# A nanobody against 50S ribosomal protein L7ae

The target, 50S ribosomal protein L7ae: MKNNEEKIYSFLGLAMRAGKIVSGDDSTLLELRRGNIKLVIIADDASDNTKKLFKDKSSFRNIPYVNFSTKLQLGLSLGKAPRAVLGIKDQGFSDKIMELINSMNK

The starting nanobody, numbered sequentially along the chain: EVQLLESGGGEVQPGGSLRLSCAASGFTLSSYAMSWYRQAPGKQREWVSVIWPDGDTFYAESVKGRFTISRDNAKNTLYLQMSSLRAEDTAVYYCVRDTLIRRDGLYYPFEYWGQGTLVTVKP

Modelled complex:
């Protein structure tokens, strides 16, 4: 019914309320280093330094990452200020978010 | 106006079953993502399950295999079938409609919450 983009933003809010998201560069990097992140989402308008940092750190750990949305929209979906980076802490949520994002390409 | 009316809560023995209902009015339930949340005494609110307009479902790990979310579109009613209940499932259960409002190219979350129905699993 609704397009996949709307479903993704709704699901991000749901995942945040379920305690399965960390957001912001420092917090996400900390949890990524701790092995607690199953998926990294990087805003399309994040700085080149931020994009490179999180892509490199995720690749090193074999953690999937995707570019998606904007800092402003990601923050809104979580009830927070603009966020360049999100970390998904749960495999089930990660798999579903990836499914939704991937199907948006069609 | 949007209204969500939960019912079906009560006391139950461990291992027992209950079915919660949420009667919706003022909107077509099947057009929105619908969720169940719960809040145990002294704890933070916890998401339980969601059903999407396309019928897809998703569950918190703590309830997967024991709870089933469903809906009856003719009755405009959301259900949560709970089985193999445990003391940890004791909580007030809330029916929630997730809505996004689009403005200036952005999607803003806007949730409607019911009043809740109490489920008590006896020790």
């Amino acid at each position: 019914m609704k397009n996949n983009e709307e479903k993704i933003y709704s699901f991000l809010g749901l995942a945040m309320r379920a305690g399965k998201i960390v957001s912001g560069d420092d917090s996400t990097l900390l949890e990524l280093r701790r092995g607690n992140i199953k998926l990294v989402i990087i805003a399309d308008d994040a700085s080149d330094n931020t994009k490179k940092l999180f892509k490199d750190k995720s690749s090193f750990r074999n953690i999937p990452y995707v570019n998606f949305s904007t800092k402003l929209q990601l923050g809104l979906s979580l009830g927070k200020a603009p966020r360049a980076v999100l970390g998904i802490k749960d495999q089930g949520f990660s798999d579903k978010i990836m499914e939704l994002i991937n199907s948006m390409n069609k | 106006e949007v209204q969500l009316l939960e019912s079906g809560g009560g006391e139950v023995q461990p291992g027992g079953s209950l079915r919660l209902s949420c009667a919706a009015s003022g909107f077509t339930l099947s057009s929105y993502a619908m969720s169940w949340y719960r809040q145990a005494p002294g704890k933070q609110r916890e998401w339980v399950s969601v059903i999407w307009p396309d019928g897809d479902t998703f569950y918190a790990e703590s309830v997967k295999g024991r709870f089933t979310i469903s809906r009856d579109n003719a009755k405009n009613t959301l259900y949560l079938q709970m089985s193999s209940l445990r003391a940890e499932d004791t909580a007030v259960y809330y029916c929630v409609r997730d809505t996004l409002i689009r403005r200036d190219g952005l999607y803003y979350p806007f949730e409607y919450w019911g009043q809740g129905t109490l489920v008590t699993v006896k020790p």

Every structure and every effect on binding described here was computed, and none was measured.

## CDR3 and the neighbouring CDR2 surface

The first mutant changed leucine 106 to proline and tyrosine 107 to histidine in CDR3, and the modelled interaction got much weaker. Leu106 had rested against the target's Leu72, Gln73 and Leu76, while Tyr107 lay on Glu6, Tyr9 and Gln73 and made a backbone hydrogen bond to Gln73. The mutant could not be placed reliably. Proline may have distorted the loop, or histidine may have covered too little surface.

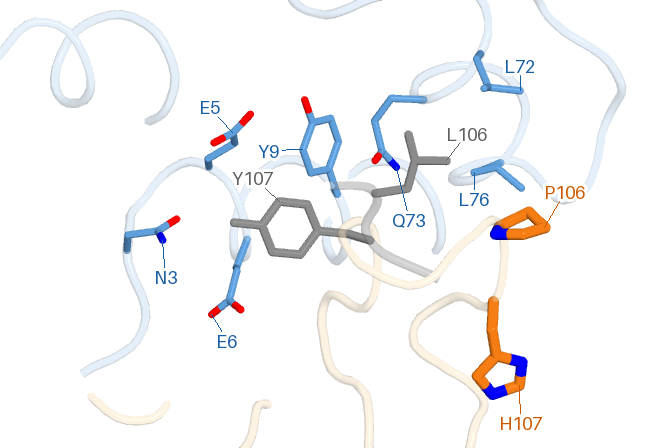
Leucine 106 to proline and tyrosine 107 to histidine, laid onto the earlier pose near target Tyr9, Gln73 and Leu76, with old side chains gray, new ones orange and target residues blue. Throughout, dashed lines are the polar contacts of just the one model drawn; the description keeps to bonds found in a majority of the models.

Valine 50 to threonine and phenylalanine 58 to leucine in CDR2, with leucine 106 to phenylalanine and tyrosine 108 to aspartate in CDR3, gave a large predicted loss. Val50 had touched the target's Leu14, Phe58 had covered its Phe11, Gly92 and Phe93, and both CDR3 residues had met its Leu76. No dependable pose emerged, perhaps because separate hydrophobic patches were disturbed at once.

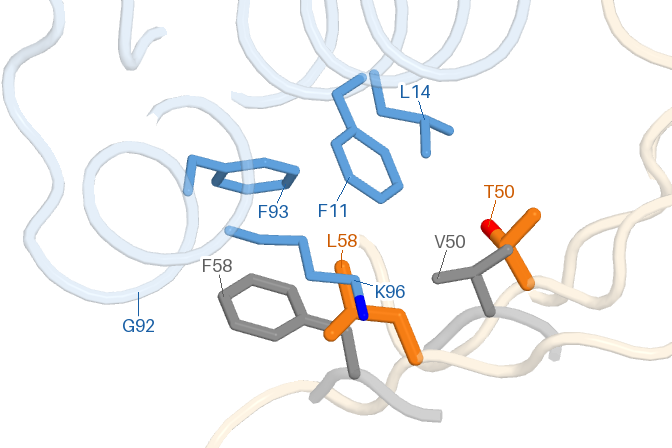
Phenylalanine 58 to leucine and valine 50 to threonine, beside target Phe11, Leu14 and Phe93.

Leucine 100 to arginine, alone in CDR3, ranked worse than the incumbent, which was still the starting design. The leucine had sat against the target's Glu6, Tyr9 and Ser10. Arginine stayed against Glu6 and Tyr9 and hydrogen-bonded to Ser10 and the Tyr9 backbone, but the binder's Glu111 lost its packing against target Arg17. The new bonds apparently did not repay the cost of accommodating a long, charged side chain.

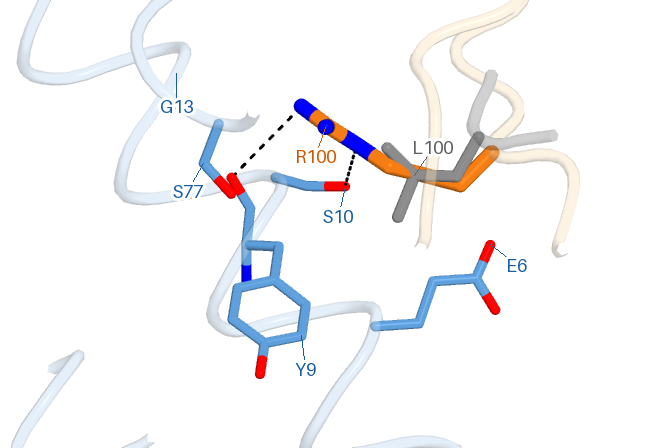
Leucine 100 to arginine, beside target Glu6, Tyr9 and Ser10.

Changing leucine 100 to tryptophan was also expected to reduce affinity. The indole kept all of leucine's partners and reached the target's Ser77, yet binder Glu111 again stopped packing against target Arg17. This shared loss suggested that a large residue here unsettled the rest of the loop.

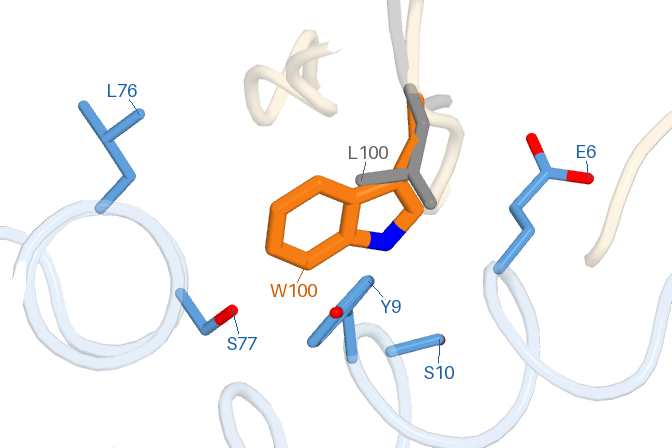
Leucine 100 to tryptophan, among target Glu6, Tyr9, Ser10 and Ser77.

Proline 109 to histidine, further along CDR3, left the ranking essentially unchanged, and the incumbent stayed. Proline's contact with target Leu76 gave way to a glancing approach to Arg17, while the binder's Asp56 came against target Lys7. The proline ring therefore seemed dispensable.

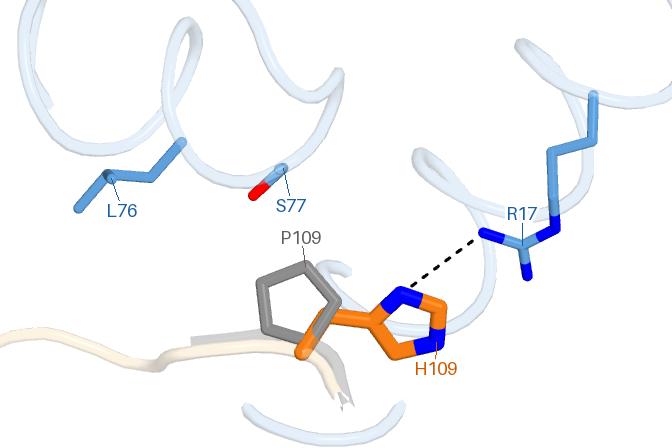
Proline 109 to histidine, with target Arg17, Leu76 and Ser77.

A mutant pairing serine 31 to aspartate in CDR1 with tyrosine 107 to proline ranked far worse. Ser31 had no stable partner on the target, and the mutant had no trustworthy pose. The likelier culprit was the proline, which removed the ring lying on the target's Glu6, Tyr9 and Gln73 and constrained a backbone that had bonded to Gln73, although the pairing left that unproven.

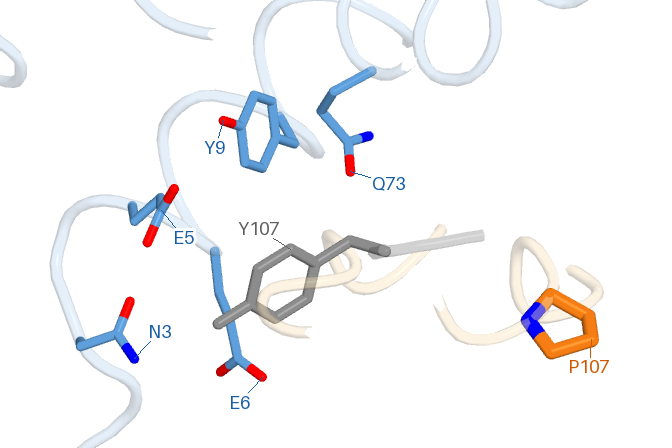
Tyrosine 107 to proline, laid onto the earlier pose near target Glu6, Tyr9 and Gln73.

## The acidic edge of CDR2

Aspartate 56 to leucine, together with tyrosine 108 to glutamate, was expected to hurt binding. The binder traded a salt bridge to target Lys96 for leucine packing against Lys7. Glu108 still reached the target's Leu76, but the adjacent Pro109 no longer did. Either the lost charge pair or the new carboxylate beside a hydrophobic residue could have been responsible.

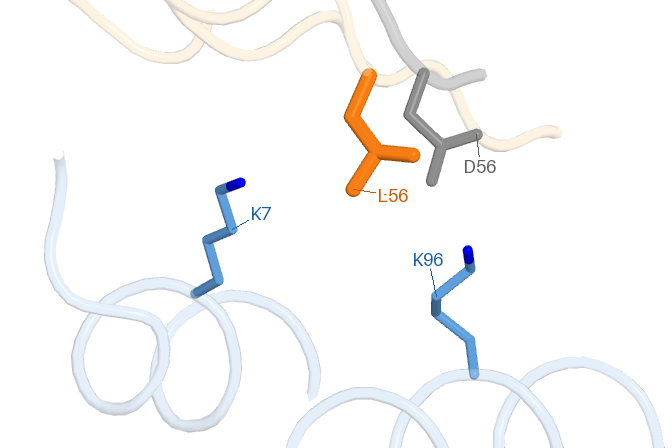
Aspartate 56 to leucine, with target Lys7 and Lys96.

With aspartate 56 to glycine as the only mutation, the modelled interaction got weaker. Glycine made no lasting contact, so the bridge to target Lys96 disappeared, as did the one between binder Asp54 and target Lys7. Asp56 probably contributed through its charge, and may also have steadied the loop.

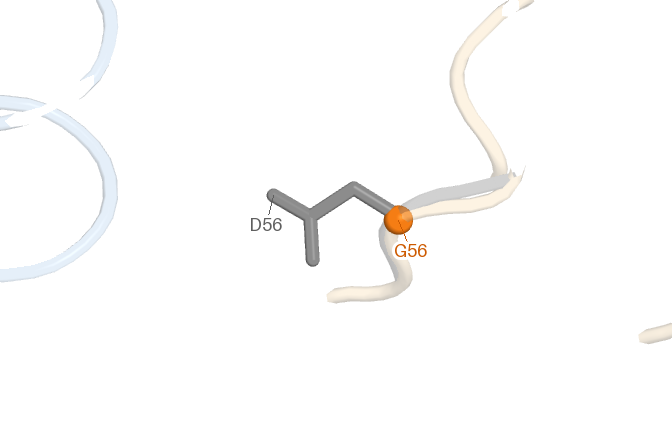
Aspartate 56 to glycine, with the old binder laid onto the new pose and no target residue near enough to draw.

## The two ends of CDR3

Leucine 100 to methionine with proline 109 to asparagine brought a predicted gain, and this mutant became the incumbent. Methionine met the same target residues as leucine, Glu6, Tyr9 and Ser10, while Asn109 left Leu76 and only grazed Arg17. The contacts did not explain the improvement. A flexible, unbranched side chain may have fitted more comfortably at position 100, but neither mutation was tested alone.

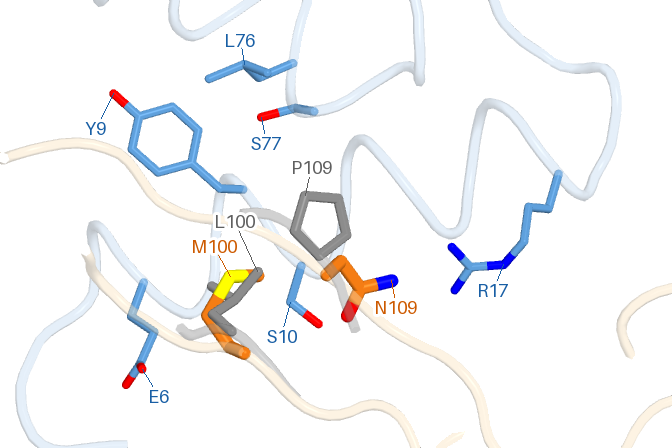
Leucine 100 to methionine and proline 109 to asparagine, near target Tyr9, Ser10, Arg17 and Leu76.

The next mutant combined aspartate 98 to threonine, methionine 100 to leucine, aspartate 104 to glycine and glutamate 111 to aspartate, and ranked far worse than the new incumbent. Thr98 gave up the salt bridge to target Arg17 and hardly reached the surface, and Leu100 held only Glu6, losing Tyr9 and Ser10. Position 104 stayed out of contact, and Asp111 preserved the bridge to Arg17. New contacts from binder Tyr37 to target Leu14 and from Asn109 to the target's Tyr9 backbone suggested a shifted fit, which could not be traced to one mutation.

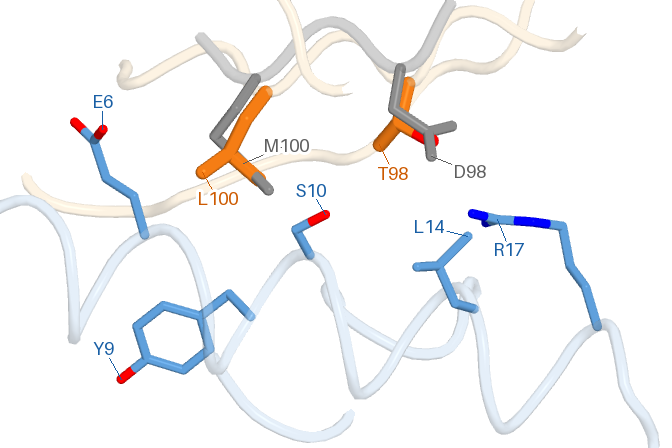
Methionine 100 to leucine and aspartate 98 to threonine, near target Glu6, Tyr9, Ser10 and Arg17.

## CDR1 and CDR2 around the target's Phe11

Alanine 33 to leucine and methionine 34 to threonine in CDR1, tryptophan 52 to valine in CDR2 and glutamate 111 to aspartate in CDR3 were together expected to enhance affinity, and all were carried forward. Ala33 had scarcely reached target Ser10, whereas leucine settled against both Ser10 and Phe11. Val52 kept tryptophan's contact with Phe11 but released Lys7 and Lys96. Position 34 touched nothing steadily before or after, and Asp111 fell short of bridging to target Arg17.

The surroundings rearranged too. Binder Pro53 came against target Lys7, both Asp54 and Asp56 lost their bridges to that lysine, and Asp54 paired with target Lys96, close to the like-charged Glu99. Met100 let go of target Glu6. Moving bulk from position 52 to position 33 plausibly seated the binder better around Phe11.

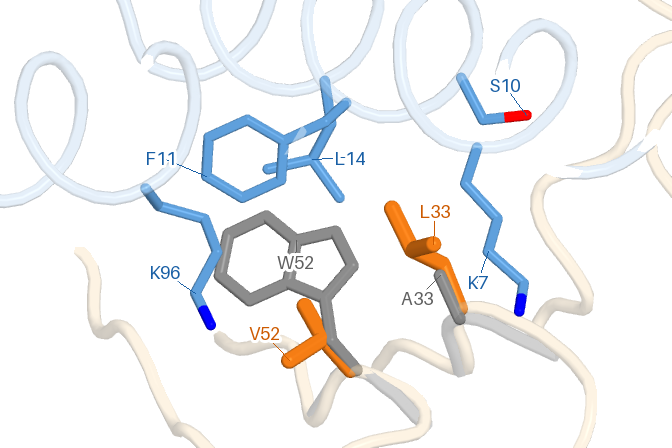
Tryptophan 52 to valine and alanine 33 to leucine, with the old binder laid onto the new pose near target Lys7, Ser10, Phe11 and Lys96.

Aspartate 54 to serine, alone in CDR2, produced a large predicted loss. A hydrogen bond replaced the salt bridge to target Lys96. The mutant also shed the close approaches of like charges between Asp54 and target Glu99 and between binder Glu61 and target Asp90. The attraction to Lys96 appeared to be worth much more than that relief.

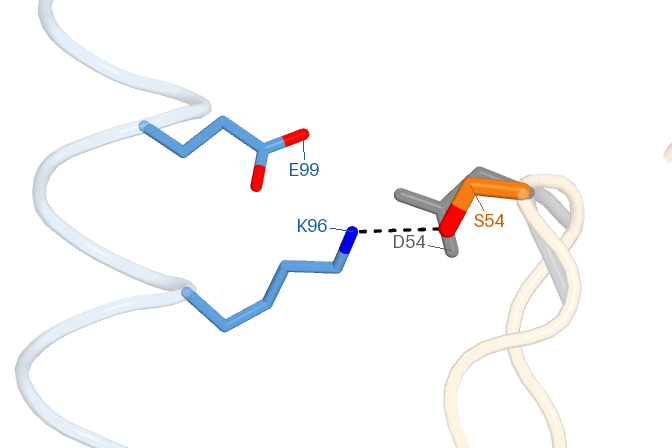
Aspartate 54 to serine, with target Lys96 and Glu99.

The modelled interaction also became far weaker on changing phenylalanine 58 to valine and tyrosine 107 to serine. In the incumbent, Phe58 covered the target's Phe11, Gly92, Phe93 and Lys96, and Tyr107 lay along its Glu5, Glu6, Tyr9 and Gln73, with hydrogen bonds to Glu5 and Gln73. The mutant found no convincing placement, presumably because small side chains could not replace one or both rings.

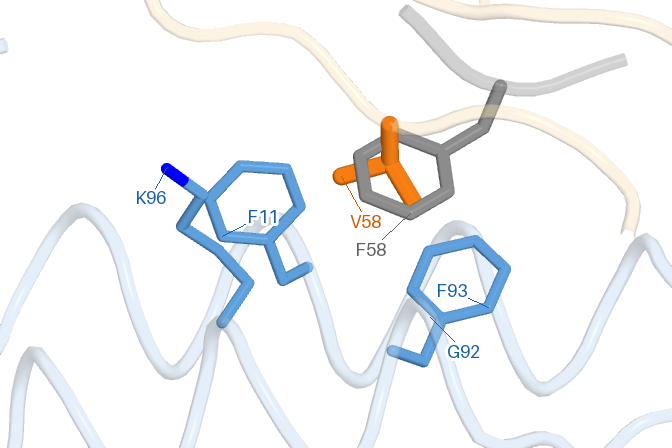
Phenylalanine 58 to valine, facing target Phe11, Gly92, Phe93 and Lys96.

## Along the target helix from Glu6 to Arg17

Aspartate 98 to isoleucine with methionine 100 to leucine ranked about level with the incumbent and was not kept. Ile98 exchanged the bridge to target Arg17 for hydrophobic contact with Leu14. Leu100 held Tyr9 and gained Glu6, but lost methionine's packing and backbone hydrogen bond with Ser10. Elsewhere, binder Leu106 gained target Gln73 and Pro53 left target Lys7. The charge at position 98 looked replaceable, though opposing effects might have cancelled.

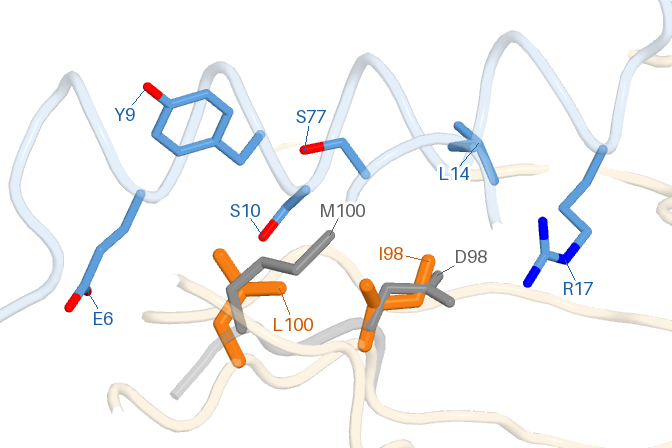
Methionine 100 to leucine and aspartate 98 to isoleucine, along target Tyr9, Ser10, Leu14 and Arg17.

A mutant carrying phenylalanine 58 to isoleucine, aspartate 98 to tryptophan, threonine 99 to serine and methionine 100 to tyrosine was expected to hurt binding severely. Ile58 retained the target's Phe11, Gly92 and Phe93 but not Lys96. Trp98 spread over target Gly13, Leu14 and Arg17, Ser99 remained marginal, and Tyr100 bonded to Glu6 while leaving Tyr9 and Ser10.

In the binder's framework, Trp47 lost target Leu14 and gained Lys20, and Tyr37 moved its hydrogen bond from Arg17 to the Leu14 backbone. The large new rings may have pushed the binder out of register along the helix.

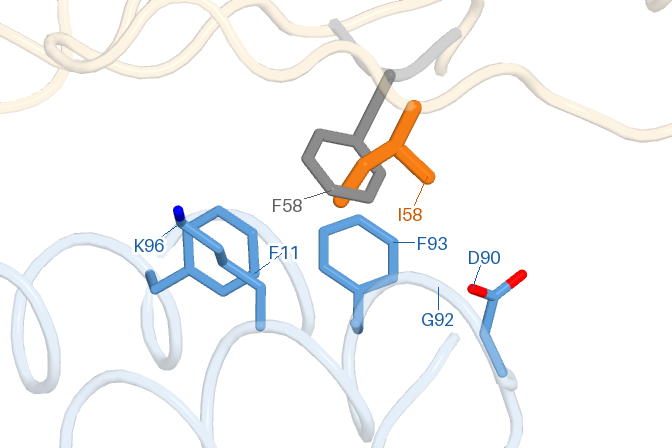
Phenylalanine 58 to isoleucine, facing target Phe11, Gly92, Phe93 and Lys96.

Returning valine 52 to tryptophan, alongside arginine 102 to serine in CDR3, ranked far worse. Position 102 made no steady contact in either form. Tryptophan regained the target's Lys7 and Lys96, and Asp111 bridged to its Arg17. However, binder Asp54 lost its bridge to Lys96, Pro53 lost Lys7, and Tyr37 lost its hydrogen bond to Arg17. The indole probably obstructed the newer CDR2 arrangement, although an indirect role for Arg102 could not be excluded.

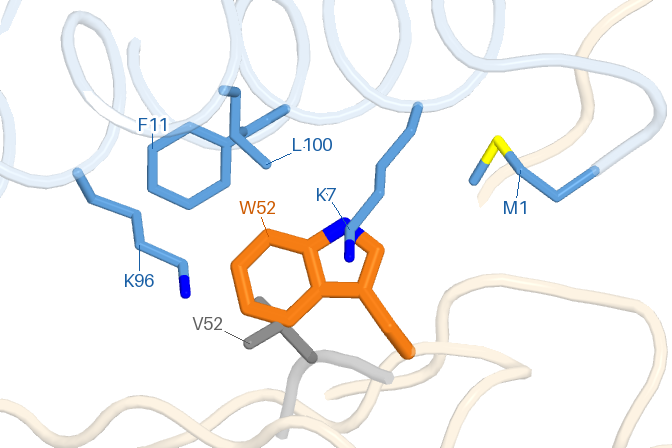
Valine 52 to tryptophan, among target Lys7, Phe11 and Lys96.

With aspartate 98 to threonine on its own, the modelled interaction got stronger, and the mutation was kept. Thr98 gave up the bridge to target Arg17 and packed against Ser10, while the binder's Asp111 took over the arginine and Pro53 lost target Lys7. One acidic partner seemed sufficient for Arg17, freeing position 98 for a compact neutral residue. The same mutation had appeared earlier in a mutant that ranked far worse, so that loss probably reflected its companions or the different background.

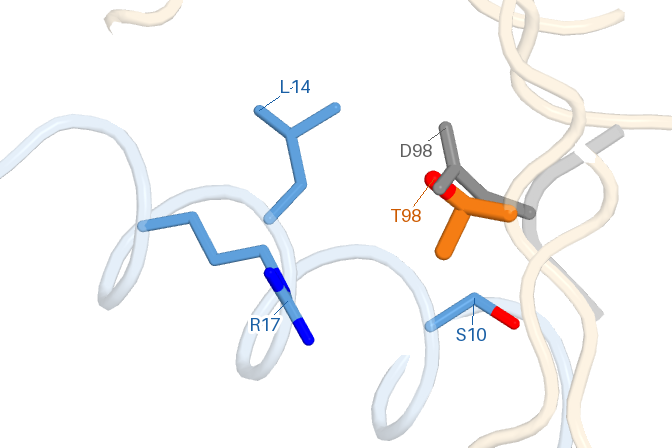
Aspartate 98 to threonine, beside target Ser10, Leu14 and Arg17.

## The whole interface

That mutant was the best design overall, ranking far better than the start, with a confidently predicted interface. Its new residues were Leu33, Thr34, Val52, Thr98, Met100, Asn109 and Asp111.

The final sequence: EVQLLESGGGEVQPGGSLRLSCAASGFTLSSYLTSWYRQAPGKQREWVSVIVPDGDTFYAESVKGRFTISRDNAKNTLYLQMSSLRAEDTAVYYCVRTTMIRRDGLYYNFDYWGQGTLVTVKP

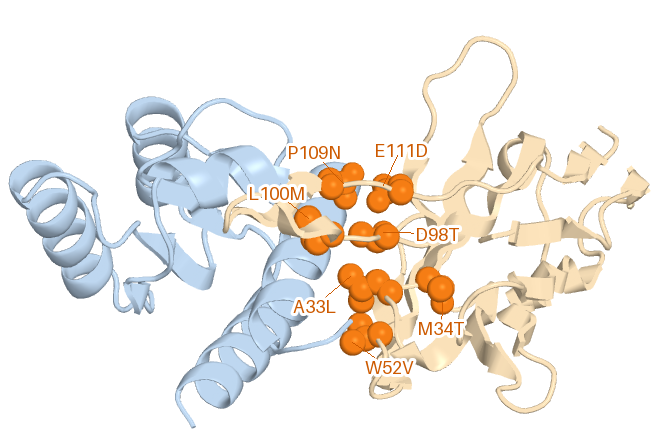
The final complex, with the target pale blue, the binder pale orange and the side chains that differ from the start as orange spheres.

The predictions favored a largely hydrophobic cover over the target's Phe11, Leu14 and Phe93, supplied by the binder's Leu33, Trp47, Val50, Val52 and Phe58. A second patch, the target's Tyr9, Leu72, Gln73 and Leu76, was met by Leu106, Tyr107 and Tyr108. Every mutant that replaced the aromatic Phe58 or Tyr107 ranked far worse, though always with other mutations present.

Among the charges, the clearest preference was for aspartates at binder positions 54 and 56, facing target Lys96 in the final design, each supported by a single mutation. Target Arg17 was served by Tyr37 and an acidic residue at 111. Near target Ser10, the models favored a compact threonine at 98 and a medium-sized nonpolar residue such as methionine at 100.

The predictions argued against arginine or a large ring at binder position 100 and against removing either CDR2 aspartate. Less certainly, because those mutations came in combinations, they also disfavored proline at 106 or 107, an acid at 108, and tryptophan at 98 or, once Leu33 was present, at 52.